# Substitutions in a minibinder against a Thermoprotei ABC transporter ATPase

The target is the ATPase component of an ABC-type multidrug transport system from Thermoprotei.

Target sequence: MDVIETEDLRKVYPNGVEALKGVSVRLSARVPCIIGRNGAGKTTLVRILSTQLRPTSGRARVLGLDVVADREALRRRICSIPQEARPMGVASPYEHVVMYLVARGWSMSEAKQAARRVLKDVGLGNFMDIATDELSGGMKRKVFLAMALAAQAELTFLDEPTAGLDPLSRLETWGAMRQLKSYILLTTHDMEEAQTLCEYLVLLDSGRVIAQGTLEELMRPLQGKVRVEGYGDISIGGMRISYMTPEEARGLISDGLKVTIRPVNLDDVFIINGIRPLSEDEGNGEA

Starting minibinder: MFFFFKHVKKGNKKELAGIFSSLLERVKKLVKKNGNEEEIKKELKKLFEEMKRFFSTVTFYFYD

Co-folded model of the target and the binder:
Amino acid sequence: MDVIETEDLRKVYPNGVEALKGVSVRLSARVPCIIGRNGAGKTTLVRILSTQLRPTSGRARVLGLDVVADREALRRRICSIPQEARPMGVASPYEHVVMYLVARGWSMSEAKQAARRVLKDVGLGNFMDIATDELSGGMKRKVFLAMALAAQAELTFLDEPTAGLDPLSRLETWGAMRQLKSYILLTTHDMEEAQTLCEYLVLLDSGRVIAQGTLEELMRPLQGKVRVEGYGDISIGGMRISYMTPEEARGLISDGLKVTIRPVNLDDVFIINGIRPLSEDEGNGEA
Amino acid sequence: MFFFFKHVKKGNKKELAGIFSSLLERVKKLVKKNGNEEEIKKELKKLFEEMKRFFSTVTFYFYD
């Protein structure tokens, strides 16, 4: 039943960095997500779960298989698109999908047929024979999604799949991701992506699971509340923050306080757990 | 040559090698127009490194 299980999963790299500090999760949703800032341990966790990296200690099972002992069998049932995936620039999208499927054990004939189909499905039908170096970053991402779609894996790992894309390319990538029929483990540090795509969320910070649940479950402590900026006991980057009902917030304004009232979102779950929000320090100096 | 394909079925290794050969020839033709042998070697090395990166990062999980 659980697609992904970990028990006290730890990873210490040779340079002494402890990337995972005892991660325990049981994930059964079709689209579970690992959410956290860069450096939280998301990529390390995905690499272990997708058999690219051994844990230091603890256990991990994917599709009921141990990621170390059963890695050969597991690799045949999964597909992983890492954040740093880069194409062979001289090769076309068609050649990428064909090579990928042949490497996975498909006949050349089947691979060619599937490649044409999936490239049309992701909107690359007119570009399937063009050198991939000539494609935009968003179109390059669609090549990898076409590979995942063609693979028909039981579980697909997508590590930061829209990082660095302009808004239009991001929406197109989300559209292509929705065509995947497999289970999907998605990692992201983007609040909108998480709220849009994720059915179960694991909030990861500094190698530890901070909270987990559906969006509704994680937001429950904030239900019926708004974020008040300019007042309160919580301090983030010099900004005072508190959470209260809209009626209480209006009372502050009536009392003459200068505050900003904002709707709550996933960043507020990080804040109430004493963790820096996903959006903190992104693109902003203290001005 | 076949280190990238260690876990690939034997017959499929030949098919992949054929595709890579066509890519190598494509690079040679593109560079030969205006390049010398040193430029050809440089671009072939680039393709080799891209191929290595591609197969090591997408589904051919080479331990270590």
């Amino acid at each position: 039943m659980d697609v992904i299980e970990t028990e006290d999963l730890r990873k210490v790299y040779p340079n002494g960095v402890e990337a995972l500090k005892g991660v325990s999760v049981r994930l059964s949703a079709r689209v579970p997500c690992i959410i956290g800032r860069n450096g939280a341990g998301k990529t390390t966790l995905v690499r272990i779960l997708s058999t690219q990296l051994r844990p230091t200690s603890g256990r991990a099972r994917v599709l009921g298989l141990d990621v170390v002992a059963d890695r050969e069998a597991l690799r045949r049932r999964i597909c992983s698109i890492p954040q740093e995936a880069r194409p062979m620039g001289v090769a076309s999208p068609y050649e990428h999908v064909v090579m990928y499927l042949v490497a996975r054990g498909w006949s050349m004939s089947e691979a060619k047929q599937a490649a044409r189909r999936v490239l049309k499905d992701v909107g690359l039908g007119n570009f399937m024979d063009i050198a991939t170096d000539e494609l935009s970053g968003g179109m390059k991402r669609k090549v990898f999604l076409a590979m995942a779609l063609a693979a028909q894996a039981e579980l697909t790992f997508l590590d930061e799949p829209t990082a660095g894309l302009d808004p239009l390319s991001r929406l197109e990538t989300w559209g292509a991701m929705r065509q995947l029929k497999s289970y999907i483990l998605l990692t992201t540090h983007d609040m909108e992506e998480a709220q849009t795509l994720c059915e179960y969320l694991v909030l990861l910070d500094s190698g530890r699971v901070i909270a987990q649940g559906t969006l509704e479950e994680l937001m429950r402590p904030l239900q019926g509340k708004v974020r008040v900026e300019g007042y309160g006991d919580i301090s983030i980057g010099g900004m005072r923050i508190s959470y209260m009902t809209p009626e209480e917030a209006r009372g502050l304004i009536s009392d003459g306080l200068k505050v900003t009232i904002r709707p709550v979102n996933l960043d507020d779950v990080f804040i109430i757990n004493g963790i820096r929000p996903l959006s903190e320090d992104e693109g902003n100096g203290e001005a | 040559m076949f280190f990238f394909f260690k876990h690939v079925k034997k017959g499929n290794k030949k098919e992949l090698a054929g595709i890579f050969s066509s890519l190598l020839e494509r690079v040679k033709k593109l560079v030969k127009k205006n390049g010398n042998e040193e430029e050809i070697k440089k671009e072939l090395k680039k393709l080799f490194e891209e191929m290595k990166r591609f197969f090591s990062t997408v589904t051919f999980y080479f331990y270590d």

Every structure and binding call here was predicted by computer, not measured.

Trial 1. Scoring L30R/F60L suggested better predicted binding. On the binder's first helix, L30 had only grazed target V90, while R30 lay against it and formed a salt bridge with target D133. In the binder's tail, position 60 left target A103 for Q52, R75, I78 and S80, adding a backbone hydrogen bond to R75. Either substitution could have supplied the gain, and both entered the parent sequence.

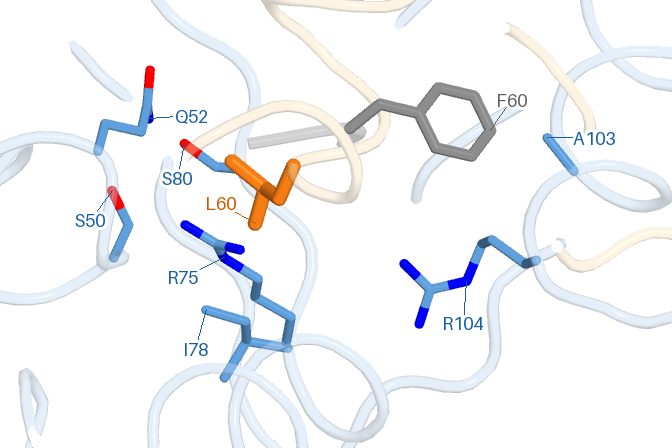
F60L near target Q52, R75, I78, S80 and A103, with the old side chain gray, the new one orange and target residues blue. Dashes in these pictures mark polar contacts in a single prediction; the text follows the consensus of the predictions, so the two can differ.

Trial 2. I'd call L47Y/E50V/F55L a heavy loser for predicted binding. All three sit on the binder's second helix. E50 had rested on target M88 and hydrogen-bonded to the G89 backbone, and F55 had covered target M99 and A103. Neither smaller replacement kept a steady contact, which likely explains the drop. Y47, like the leucine, only skimmed target V90. The parent sequence stayed.

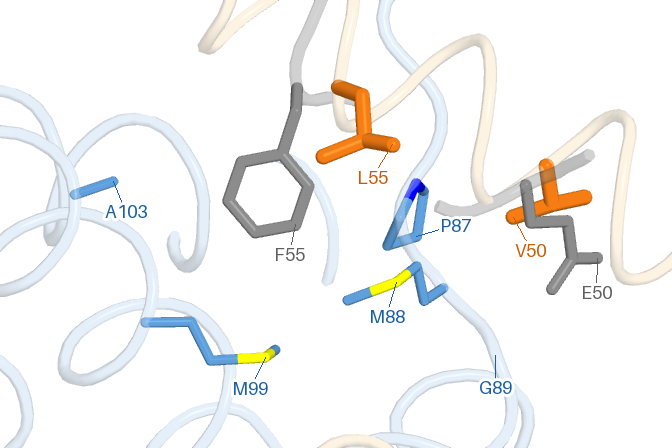
E50V and F55L near target M88, G89, M99 and A103.

Trial 3. The computed binding call for I19W/F54Y/Y61Q was a loss. Binder W19 kept target M99 and added M88 and a hydrogen bond to E95. Y54 gave up target F144 but hydrogen-bonded to the backbone of H96 and Y100, while position 61 remained marginal. The binder also shifted, so the bulkier side chains may have fitted poorly despite their new bonds. None was kept.

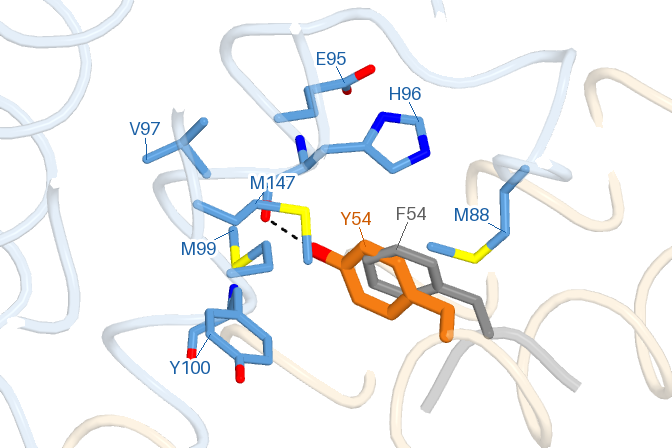
F54Y among target M88, H96, M99, Y100 and M147.

Trial 4. Variant E15F/R53H was predicted to be roughly affinity-preserving. Binder E15 had touched only target M108, whereas the phenyl ring spread across V98, V102, M108 and K112. H53 removed a positive charge beside target R86, met A85 and R86, and hydrogen-bonded to the backbone of E84 and R86. Both look sensible, and the contacts don't explain the flat result. The parent sequence was unchanged.

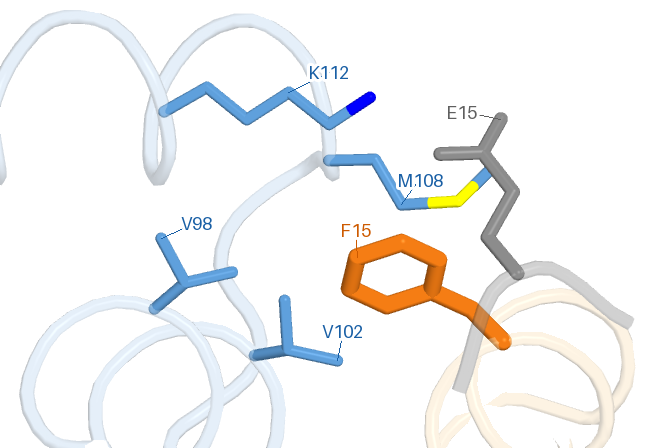
E15F beside target V98, V102, M108 and K112.

Trial 5. The F5V/E50R/F55A variant was modelled as binding far worse. Binder V5 lost target A103, and A55 lost both M99 and A103. R50 traded the hydrogen bond to target G89 for one to the P87 backbone and brought its charge close to R86. The binder shifted, and lost hydrophobic contact and charge repulsion could both have contributed. All three were dropped.

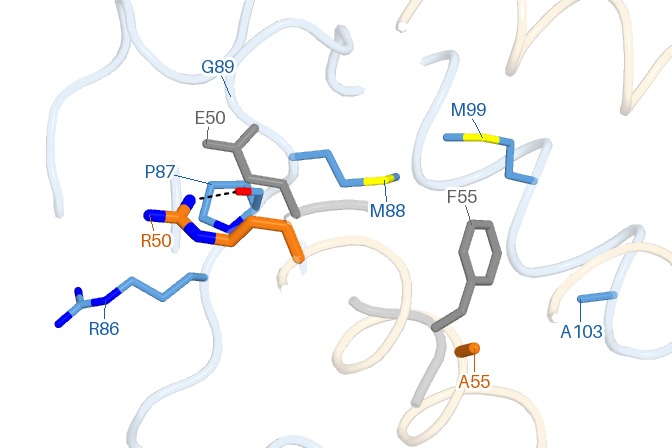
E50R and F55A near target R86, P87, G89, M99 and A103.

Trial 6. Scoring M51I/L60T/Y61F suggested little change in predicted binding. Binder I51 met target M88 as the methionine had. T60 kept only R75 of the leucine's partners, but F61 settled against target R104 and binder D64 formed a salt bridge with R75. The tail seemed able to swap one set of contacts for another. The parent sequence remained in place.

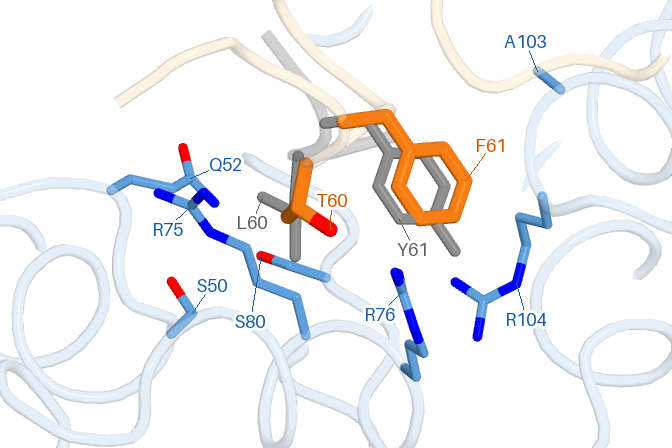
L60T and Y61F near target Q52, R75, S80 and R104.

Trial 7. I'd call R53H/T57I/V58A a predicted winner. Binder H53 again relieved the like-charge pairing with target R86 and hydrogen-bonded to its backbone. Where T57 had made only glancing contacts, I57 leaned on target P82 and A85. The smaller A58 let go of target F144 and M147, kept Y100 and made a backbone hydrogen bond to R104. The binder shifted, with V8 and L16 reaching target A103 and N12 bonding to the V102 backbone. Since R53H had been part of a neutral pair, reshaping the end of the second helix may have mattered more. All three joined the parent sequence.

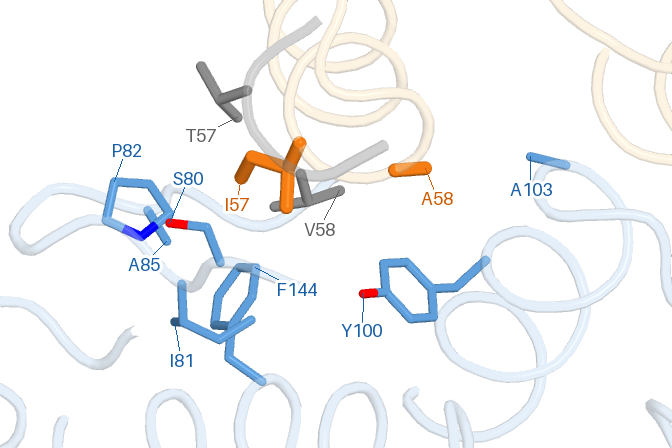
V58A and T57I near target P82, A85, Y100 and F144.

Trial 8. The computed call for E15F/A58D/F62V was a large loss. Binder F15 covered the same patch as before, and V62 only brushed target R75. D58 gained a hydrogen bond to target Y100 and a salt bridge with R104, yet binder N12 lost its bond to V102 and L16 left A103. Shedding water from a carboxylate at a site that had held valine or alanine may have cost more than it returned. The variant was set aside.

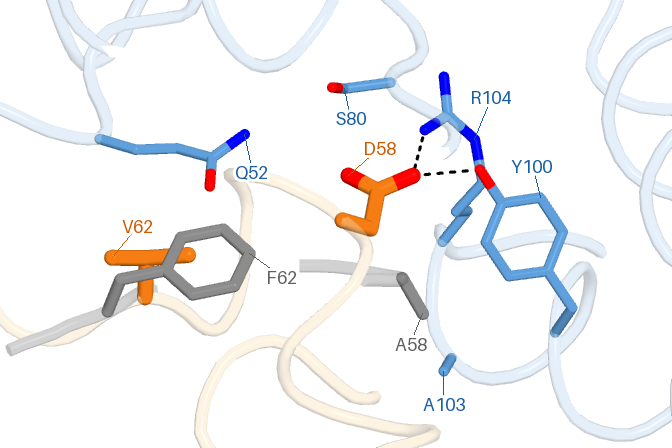
A58D and F62V near target Q52, Y100, A103 and R104.

Trial 9. Variant N12Y/E50M/F54H came out as strongly affinity-lowering in the prediction. Binder N12 had hydrogen-bonded to the backbone of target V102 and W106, and tyrosine bonded to S107 instead. M50 kept target M88 but had no polar group for G89. H54, smaller and more polar than phenylalanine, lost target M99 and Y100. Any of these could have hurt, and none was carried forward.

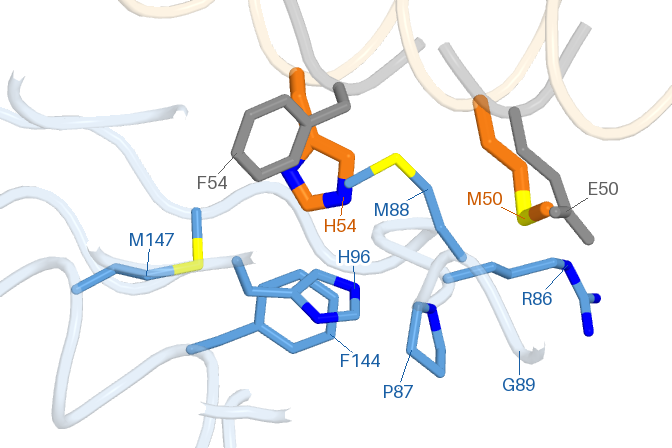
F54H and E50M near target M88, G89, H96 and M147.

Trial 10. The E15F/I19E variant was expected to bind about equally well. Binder F15 lay across target V98, V102 and M108. E19 kept the isoleucine's contact with target M99 but put a negative charge near E95. A small gain and a small penalty might have cancelled, or neither mattered much. The parent sequence held.

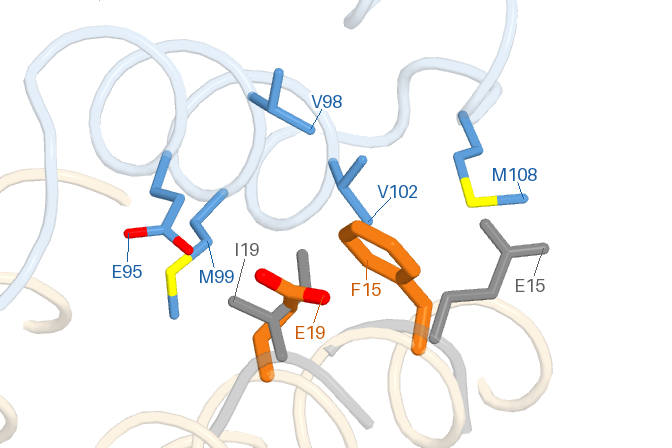
E15F and I19E near target E95, V98, M99, V102 and M108.

Trial 11. Scoring E49K/H53Q/F62A suggested essentially unchanged predicted binding. Binder K49 added a positive charge near target R86, with no evident net cost. Q53 lost the histidine's nonpolar contacts but hydrogen-bonded to the target backbone at E84 and R86, so either polar residue seemed adequate. Position 62 had no steady contact before or after. Nothing was adopted.

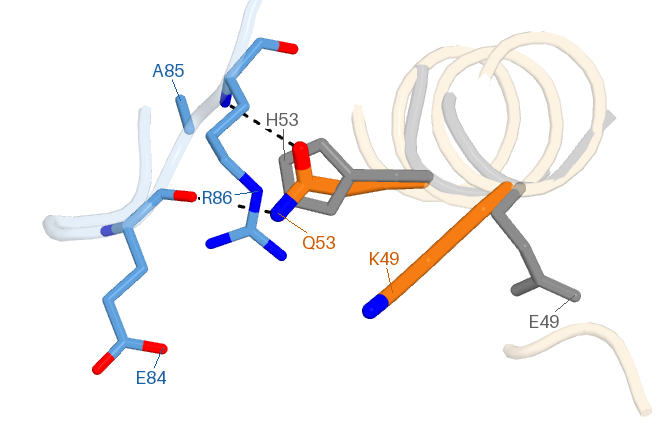
H53Q and E49K beside target E84, A85 and R86.

Trial 12. I'd call N12E/L16W/R26Q a loser for modelled binding. Binder E12 bonded to the target's M108 backbone in place of V102 and W106, and the bulky W16 exchanged A103 for M108. Q26 still touched target V90 but lost the arginine's hydrogen bond to its backbone and the salt bridge with E95. Binder S22 picked up a bond to E95, apparently too little to compensate. The parent sequence was retained.

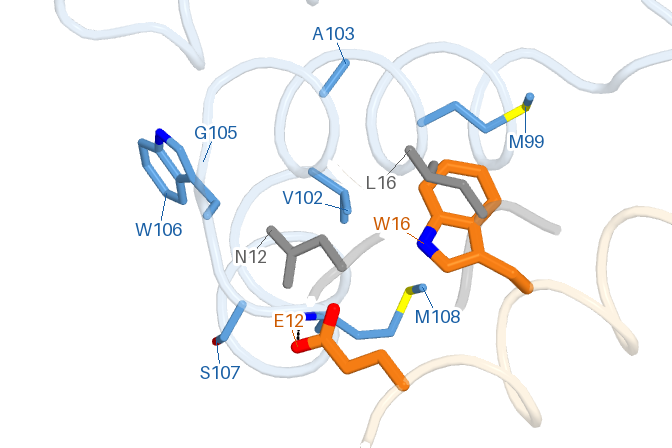
L16W and N12E near target M99, V102, A103, W106 and M108.

Trial 13. The predicted binding call for N12V/R30G/F62Y was a loss. Binder V12 stayed against target V102, but its side chain could not hydrogen-bond. G30 gave up target V90 and the D133 salt bridge, and glycine also tends to loosen a helix. Y62 found target Q52, which seemingly did not offset the missing polar contacts. These substitutions were discarded.

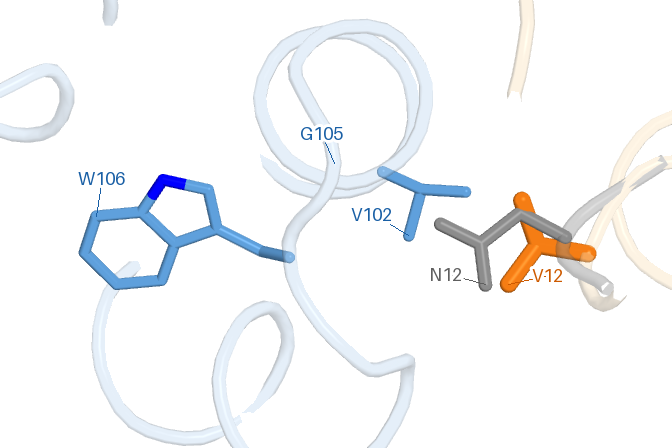
N12V beside target V102, G105 and W106.

Trial 14. Variant I19E/V27A was computed to be roughly affinity-preserving. Binder E19 again touched target M99 while sitting near the like charge of E95. A27 hardly reached target V90, but binder L47 came into contact with it, perhaps covering for the valine. Both positions appeared fairly forgiving, and the parent sequence stood.

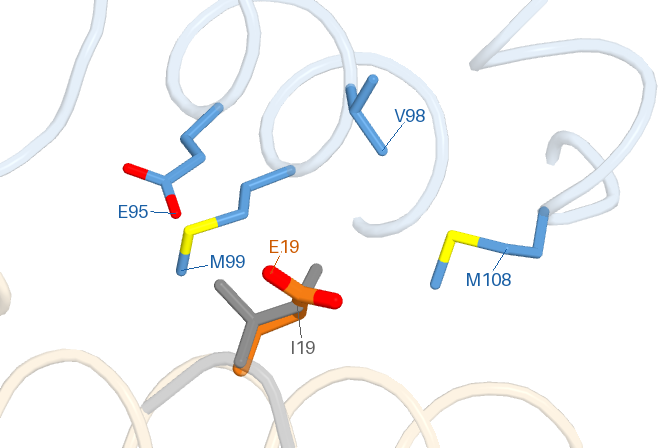
I19E near target E95, V98, M99 and M108.

Trial 15. The K9L/E15L/E50W variant was predicted to bind much worse. Binder L9 lost a faint contact with target G105, and L15 added V102 to M108. W50 reached target P87, M88, H96 and M99 and bonded to the R86 backbone, but the G89 bond vanished and binder M51 came off M88. Every replacement of E50 so far had lost that bond and fared badly, which implicates it, although each came with other substitutions. The variant was not kept.

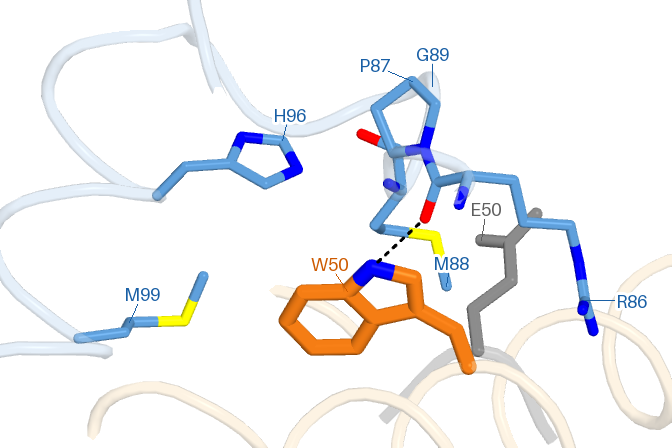
E50W among target R86, P87, M88, G89, H96 and M99.

Trial 16. Scoring K13R/E15F/F20I suggested improved predicted binding. Binder F15 once more spanned target V98, V102, M108 and K112. Position 13 had no steady contact either way, and I20 only just reached target M99. Elsewhere, binder L47 met target V90, E50 met P87 and Y61 hydrogen-bonded to R75, while L60 lost its backbone bond to R75. Earlier E15F variants had not improved, so its partners may have helped indirectly, perhaps by adjusting how the helices sat together. All three entered the parent sequence.

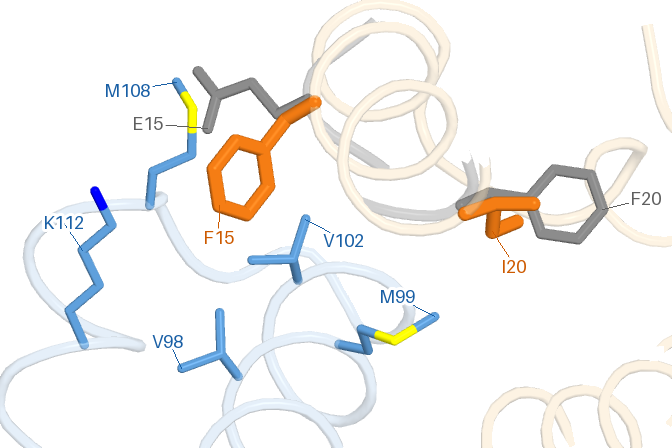
E15F and F20I near target V98, M99, V102, M108 and K112.

Trial 17. I'd call R26K/R30V/M51F a loser by a wide margin for predicted binding. Binder K26 kept the salt bridge with target E95 but not the hydrogen bond to the V90 backbone. V30 reached neither V90 nor D133, and the rigid F51 scarcely met target M88. Weakening several holds on one target loop plausibly added up. The parent sequence was kept.

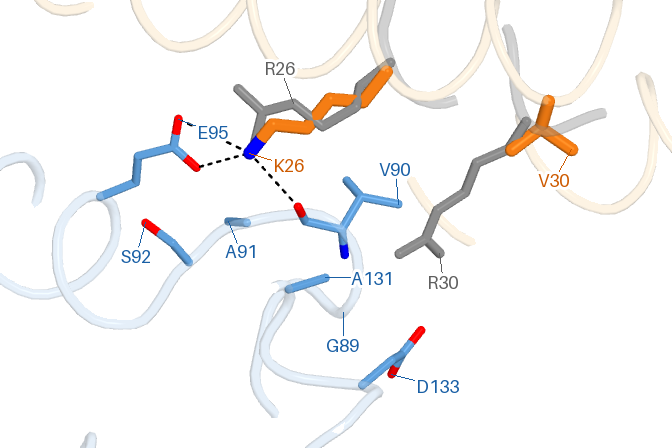
R26K and R30V near target V90, E95 and D133.

The best design came from trial 16 and carried K13R/E15F/F20I/L30R/R53H/T57I/V58A/F60L. It was predicted to bind far better than the start, with a confidently modelled interface.

Final sequence: MFFFFKHVKKGNRKFLAGIISSLLERVKKRVKKNGNEEEIKKELKKLFEEMKHFFSIATLYFYD

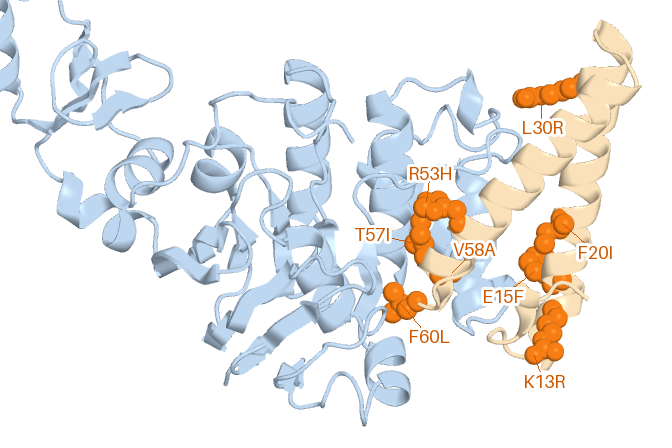
The final complex, with the target pale blue, the binder pale orange and side chains that differ from the start as orange spheres.

Since substitutions always came in groups, the preferences at single positions are inferences. The predictions favor a hydrophobic center, with binder F54 against target M88, H96, M99, Y100 and M147, and binder F55 and L16 over M99 and A103. Phenylalanine at binder position 15 suits the target's V98/V102/M108 patch, though it did not ensure a gain. The second helix did best with isoleucine at 57, near target P82, and alanine at 58, near Y100.

Around that center, the predictions favor specific polar partners: binder N12 for the target's V102 and W106 backbone, E50 for the G89 backbone, R26 for E95 and the V90 backbone, and R30 for D133. Histidine or glutamine at 53 can bond to the R86 backbone. Binder positions 19, 27, 49 and 60 to 62 tolerated some changes.

The predictions argue against replacing those asparagine, glutamate and arginine anchors, shrinking F55, making F54 more polar or putting aspartate at 58. Tryptophan at 16, 19 or 50 also appeared only in poorer variants, even when it touched more of the target.